Researcher: The starting design is this nanobody: EVQLVESGGGLVQPGGSLRLSCAASGFTIDFVFVAWFRQAPGKEREGVSGILSSVGLTYYADSVKGRFTISSDNAKNTVYLQMNSLRPEDTAVYYCARNADGRGGNLKPKFLGYWGKGTLVTVSS

Its target is a TIGR04076 family protein from a Candidatus Bipolaricaulota bacterium: MGWKKAQITVLKCMDNRRIQEEHRIGGYSGPCDAFEVGQQFVAGWDVPEGFCAFAYAAIHRDILMIQAGGSLEAVEPEHTAIGCCQDALCPVVFKIERLEENLREGDGHGKTEDHGS

The two are predicted to dock like this:
Amino acid sequence: MGWKKAQITVLKCMDNRRIQEEHRIGGYSGPCDAFEVGQQFVAGWDVPEGFCAFAYAAIHRDILMIQAGGSLEAVEPEHTAIGCCQDALCPVVFKIERLEENLREGDGHGKTEDHGS
Amino acid sequence: EVQLVESGGGLVQPGGSLRLSCAASGFTIDFVFVAWFRQAPGKEREGVSGILSSVGLTYYADSVKGRFTISSDNAKNTVYLQMNSLRPEDTAVYYCARNADGRGGNLKPKFLGYWGKGTLVTVSS
């Protein structure tokens, strides 16, 4: 089973209003404005353009696991993960699904060496 | 106090290379998003590249992919931008920036809250 790309879908943009009011410097600011519900990204070797670095870091292990063909016992359908960014003041919940498109060594940054035919 | 000090700008011919440095103080770069932005005369400030060094994540604008490389030396608390194959359209003031408190990190200016004063890069024959 080869490595495949993954699709990331924003399922929910939450806020913890009372916790923000009590603990956020500057007070309540609402849910995360880096994402919108229903927004989709494709994860290959590179971080998708516009994806929040902290969110990607938080779900990266799940992305790799799904790209490698894994599944979670508690999640259906197979080859799906549910992940969350690490900002507990305004959490964003993601669905991560395995795609059919292969993830090849040369698909990211860099180029293969030029070889003549 | 949070400070970011850029250096390494200068005049270079098309096709040349420069390495920019961003020396950080008042915080450690390990767990924040640090990014390079640039502003050419008469244009808006645009994101160039960013790094979250604790996990090795890097970001690049499409216009610089394959030519620029962002990196960090966490022991020196410094972020670098290696700029290769420079073109006249890369001429700009380059700014180092860090994510705003309580915001995520990406290459949109509204998510950056601390900025250096900039270093000028001129690509010209």

How does the nanobody sit on it?

Modeller: It has no reliable placement. Every structure and outcome here is computed, and nothing is measured. Residues are numbered sequentially along each chain, without an antibody scheme.

Researcher: What does Leu52Thr do in the binder's CDR2?

Modeller: It is predicted to be harmful. A hydrophobic side chain becomes smaller and more polar, but neither version docks convincingly, so contacts cannot explain the result. The start remains the working design.

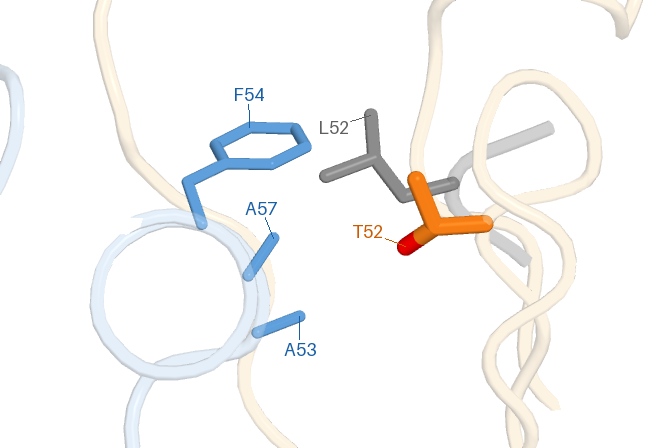
Leu52Thr beside target Ala53, Phe54 and Ala57, with the old side chain gray, the new one orange and target residues blue. The close-ups each come from a single predicted structure, whose polar contacts are dashed; only those that persist from model to model count as bonds in the text.

Researcher: And Phe31Lys in CDR1?

Modeller: It is predicted to be harmless, with no real gain. The lysine only grazes target Phe54, and the substitution is not kept.

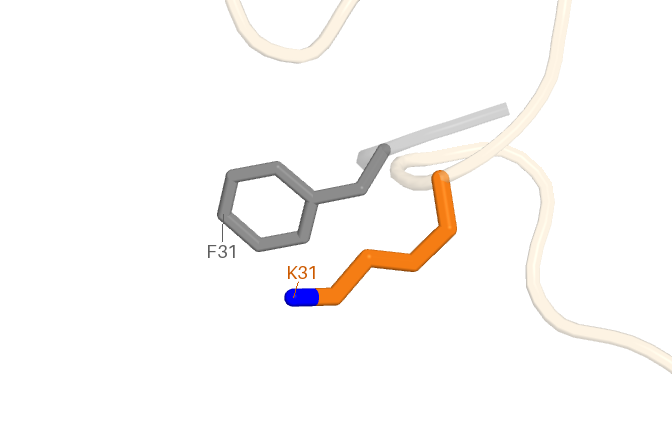
Phe31Lys, with no target residue near enough to be drawn.

Researcher: What about Leu57Ile + Asn106Thr, in CDR2 and CDR3?

Modeller: This mutant is predicted to bind more tightly and becomes the working design. A defined pose emerges, with Ile57 against target Val47, Tyr56 and Ala57, and Thr106 against target Cys52. Both new side chains branch near the backbone and may suit this largely nonpolar patch, though neither can be credited alone.

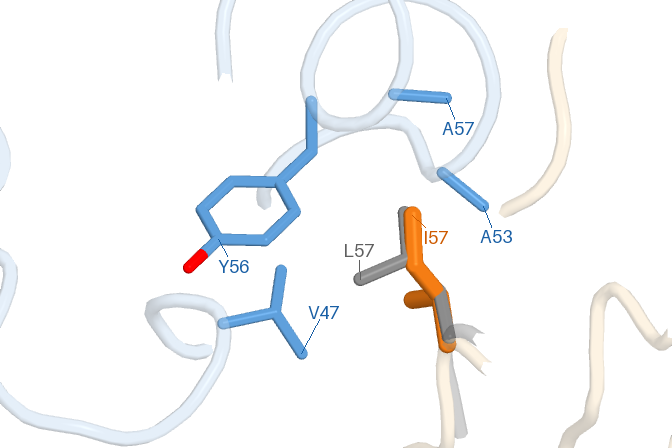
Leu57Ile with target Val47, Ala53, Tyr56 and Ala57.

Researcher: How does Phe31Tyr + Gly102Arg fare?

Modeller: The modelled interface improves, and both are kept. Tyr31 brushes target Phe54, as the phenylalanine did. In CDR3, Gly102 had no steady contact, whereas Arg102 lies against target Gln86 and Asp87 and hydrogen bonds to the Gln86 backbone. That reach may help, though it is not isolated. Meanwhile binder Arg103 trades a salt bridge with target Asp33 for a hydrogen bond to target Ser29, and nears the like charge of target Arg24.

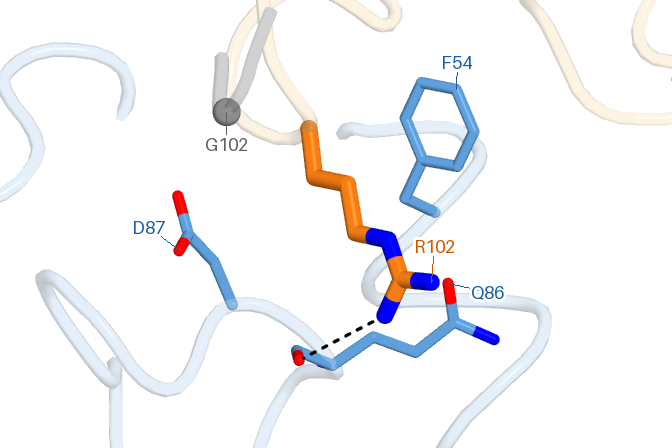
Gly102Arg, with the old binder laid onto the new pose, near target Phe54, Gln86 and Asp87.

Researcher: What does Phe111His do in CDR3?

Modeller: Predicted binding is about unchanged, so it is not adopted. Both rings rest on target Asp33 and Ala34, and histidine adds hydrogen bonds to the side chain and backbone of Asp33. However, binder Arg102 loses its bond to target Gln86, which may offset the gain.

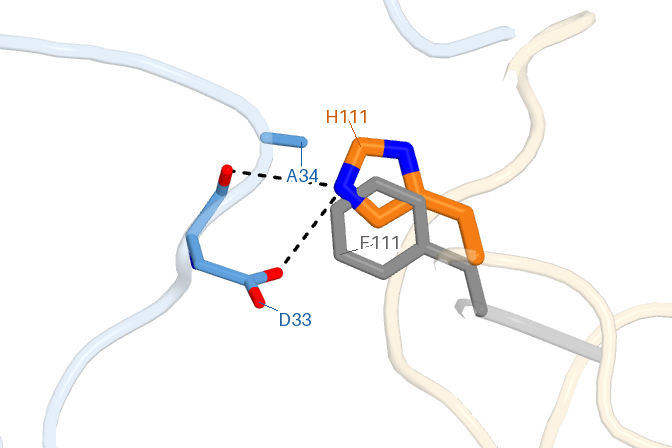
Phe111His with target Asp33 and Ala34.

Researcher: And Thr58Leu + Tyr59Leu + Arg103Ser + Phe111His?

Modeller: Together they are predicted to strengthen binding, and all enter the working design. In CDR2, position 58 stays in marginal contact, while Leu59 keeps the tyrosine's packing against target Val47 and Ala53 but gives up target Phe51 and the backbone hydrogen bonds. His111 again bonds to target Asp33. Ser103 only skims the target, losing the arginine's contacts with Ser29 and Cys32 there but also its closeness to Arg24.

Less repulsion may contribute, but the cause is uncertain. The pose also shifts, parting binder Val55 from target Ala57 and binder Ile57 from target Val47, and breaking the bond to target Gln86.

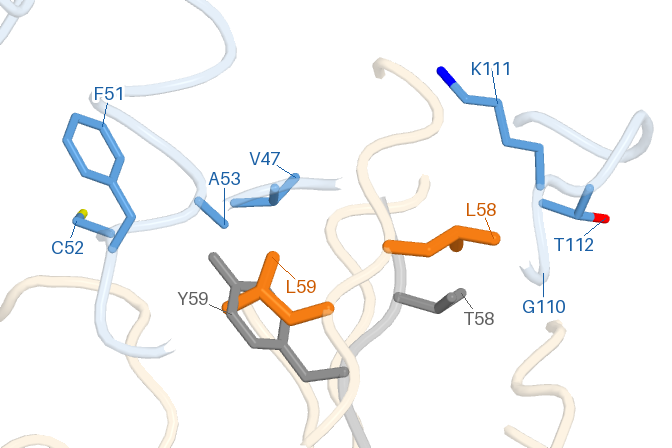
Tyr59Leu and Thr58Leu with target Val47, Phe51, Ala53 and Gly110.

Researcher: What comes of Asp101Asn + Arg102Ser + Thr106Asn + His111Phe, all in CDR3?

Modeller: This mutant is expected to be a weaker binder and is dropped. Asn106 only grazes target Cys52, where threonine packed, and Phe111 cannot make histidine's hydrogen bonds to target Asp33. Asn101 loses a faint contact with target Arg24. These losses may outweigh a new hydrogen bond from Ser102 to target Asp87 and a salt bridge from binder Lys110 to target Asp33.

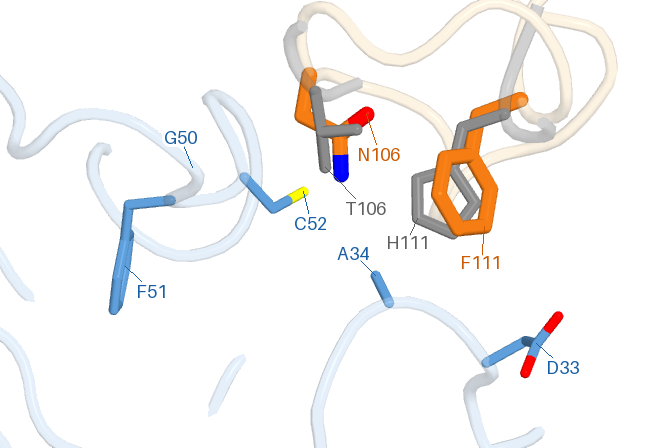
His111Phe and Thr106Asn with target Asp33, Ala34 and Cys52.

Researcher: What about Ile57Phe?

Modeller: It is predicted to weaken binding, so isoleucine stays. The ring keeps target Tyr56 and Ala57 and reaches target Val47 and His60, but leaves target Ala53. A compact fit against this helix seems to matter more than broader reach.

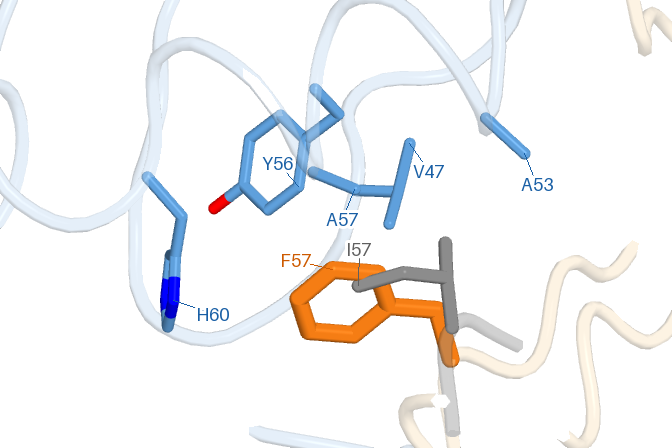
Ile57Phe with target Val47, Ala53, Tyr56, Ala57 and His60.

Researcher: And Gly105Asn in CDR3?

Modeller: The modelled interface deteriorates, and glycine stays. Asparagine preserves glycine's backbone-to-backbone hydrogen bond with target Ala53 and adds packing against target Phe54. But the pose moves, and binder Phe33 and Asn99 lose their packing on that ring. The added side chain probably crowds its neighbours. Binder Val55 regains target Ala57 and binder Asp101 forms a salt bridge with target Arg24, apparently without compensating.

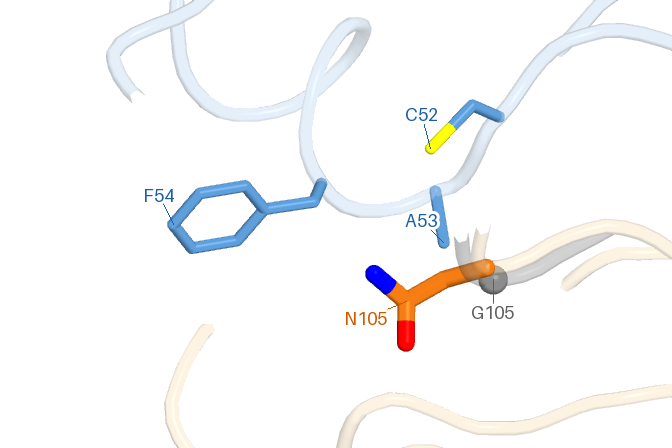
Gly105Asn with target Cys52, Ala53 and Phe54.

Researcher: How does Leu52Tyr + Val55Ile + Ile57Tyr + Arg102Pro fare?

Modeller: It is predicted to bind far more weakly and is discarded, with no reliable pose left. Binder Leu52 had packed against target Ala53 and Phe54, and Ile57 against the same helix, while Val55 and Arg102 made only light contact. The tyrosines may be too bulky there, although proline could also distort CDR3.

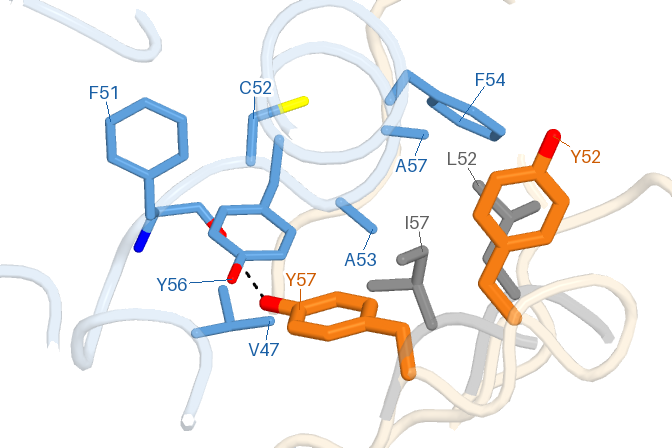
Ile57Tyr and Leu52Tyr with target Val47, Ala53, Phe54, Tyr56 and Ala57.

Researcher: What does Gly105Leu do?

Modeller: It is predicted to be very harmful, so the working design stands. Glycine bonded to the backbone of target Ala53, whereas this mutant cannot be placed with confidence. Together with the asparagine result, that suggests the backbones approach too closely to admit a sizeable side chain.

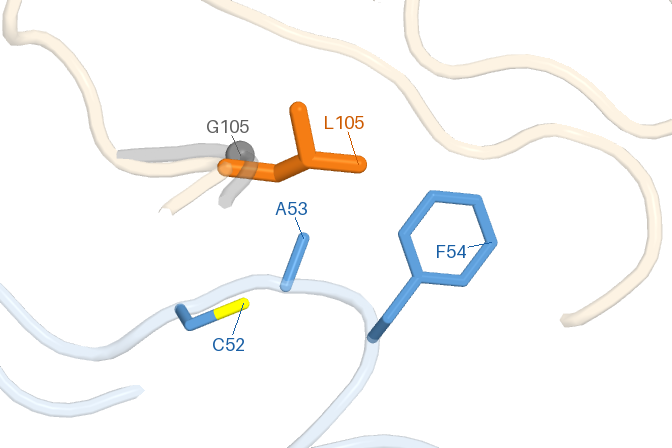
Gly105Leu with target Cys52, Ala53 and Phe54.

Researcher: And Leu52Met + Gly56Arg + Leu59Glu + Asp101Ser?

Modeller: The set is predicted to weaken binding and is not kept. Met52 retains the packing on target Ala53 and Phe54, Arg56 finds no steady partner, and position 101 swaps one faint contact for another. Glu59 holds target Val47 but loses Ala53, and its charge may suit that nonpolar spot poorly. The pose also shifts, bringing binder Ile57 onto target Val47 and binder Arg102 onto target Asp87, so blame is hard to assign.

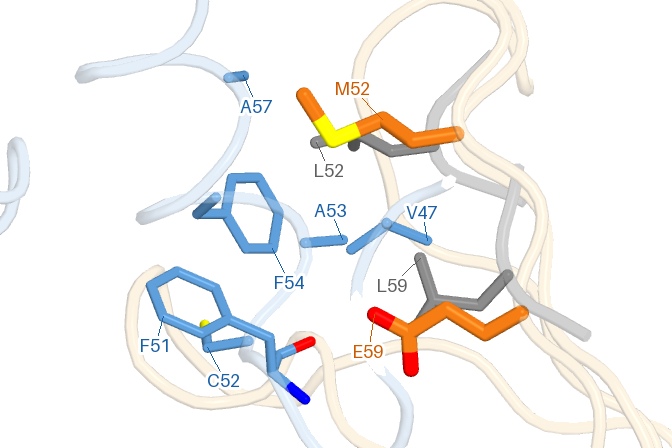
Leu52Met and Leu59Glu with target Val47, Ala53 and Phe54.

Researcher: What about Phe33Leu in CDR1?

Modeller: It is predicted to be helpful and joins the working design. Phenylalanine packed against target Ala53 and Phe54, while leucine only brushes them, and binder Val55 now meets target Ala57. Perhaps the smaller side chain lets CDR2 settle against the helix.

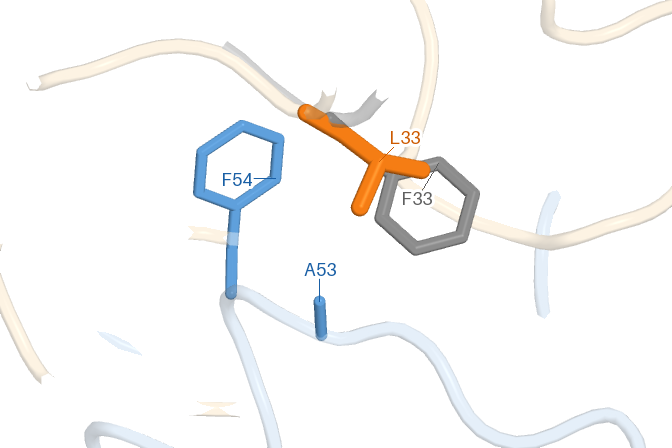
Phe33Leu with target Ala53 and Phe54.

Researcher: What comes of Tyr31Thr + Leu33Ile + Leu52Asp + Gly104Leu?

Modeller: This mutant is expected to be a much weaker binder and is dropped. No dependable pose remains. All the replaced residues lay by target Phe54, with Leu52 packed against it. Aspartate would put a charge on that hydrophobic surface, and Leu104 might crowd it, but their effects cannot be separated.

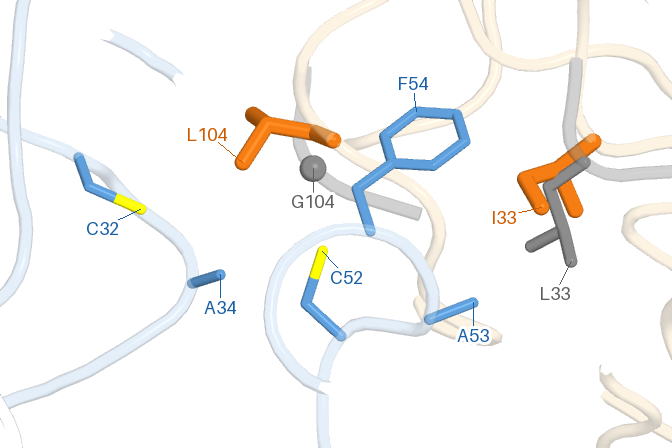
Gly104Leu and Leu33Ile with target Ala34, Cys52, Ala53 and Phe54.

Researcher: And Ile29Phe in CDR1?

Modeller: The mutant is predicted to bind more tightly and is kept. Neither side chain touches the target steadily, so the effect is presumably indirect, perhaps through loop shape. Binder Tyr31 now packs against target Phe54 and binder Arg102 against target Ile25, while binder Val55 leaves target Ala57.

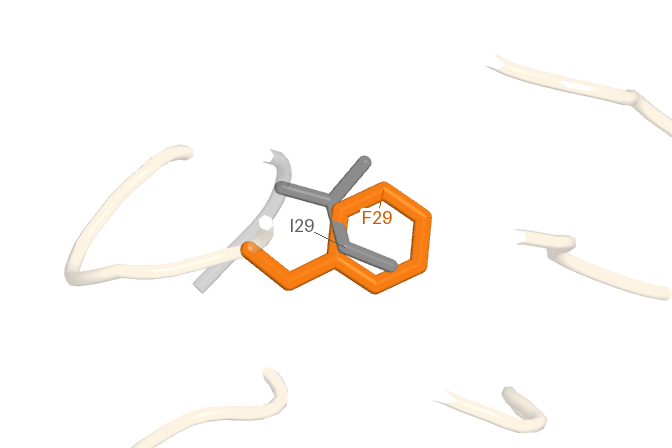
Ile29Phe, with no target residue near enough to be drawn.

Researcher: Which design is best overall?

Modeller: That last mutant, which has a confidently modelled interface and is expected to be a far stronger binder than the start. It carries Ile29Phe + Phe31Tyr + Phe33Leu + Leu57Ile + Thr58Leu + Tyr59Leu + Gly102Arg + Arg103Ser + Asn106Thr + Phe111His.

Its sequence is: EVQLVESGGGLVQPGGSLRLSCAASGFTFDYVLVAWFRQAPGKEREGVSGILSSVGILLYADSVKGRFTISSDNAKNTVYLQMNSLRPEDTAVYYCARNADRSGGTLKPKHLGYWGKGTLVTVSS

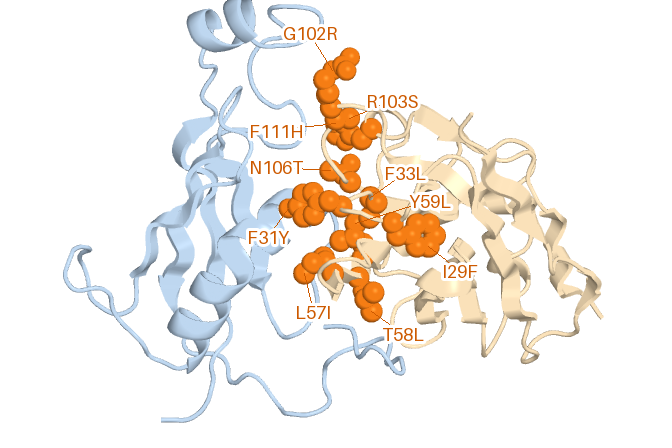
The final complex, with the target pale blue, the binder pale orange and side chains that differ from the start as orange spheres.

Researcher: What does this target want from a binder?

Modeller: The predictions favor moderately sized hydrophobic side chains, binder Leu52, Ile57 and Leu59, over target Val47 and the helix bearing Ala53, Phe54, Tyr56 and Ala57. Binder Tyr31 and Asn99 also rest on target Phe54, with leucine preferred to phenylalanine at binder position 33, and Phe29 apparently helping indirectly. In CDR3, they favor Gly105 for its close backbone approach to target Ala53. Thr106 on target Cys52 and His111 bonding to target Asp33 belong to favored combinations, though histidine alone brings no gain.

Around this core, binder Arg102 meets target Ile25, framework Tyr60, Lys65 and Gly66 meet target His109, and framework Asp62 meets target Glu49 despite their like charges. The framework positions are untested.

The predictions argue against adding bulk at binder position 105 or an aromatic ring at 57. Less certainly, because those substitutions come in groups, they also disfavor acidic side chains at 52 and 59.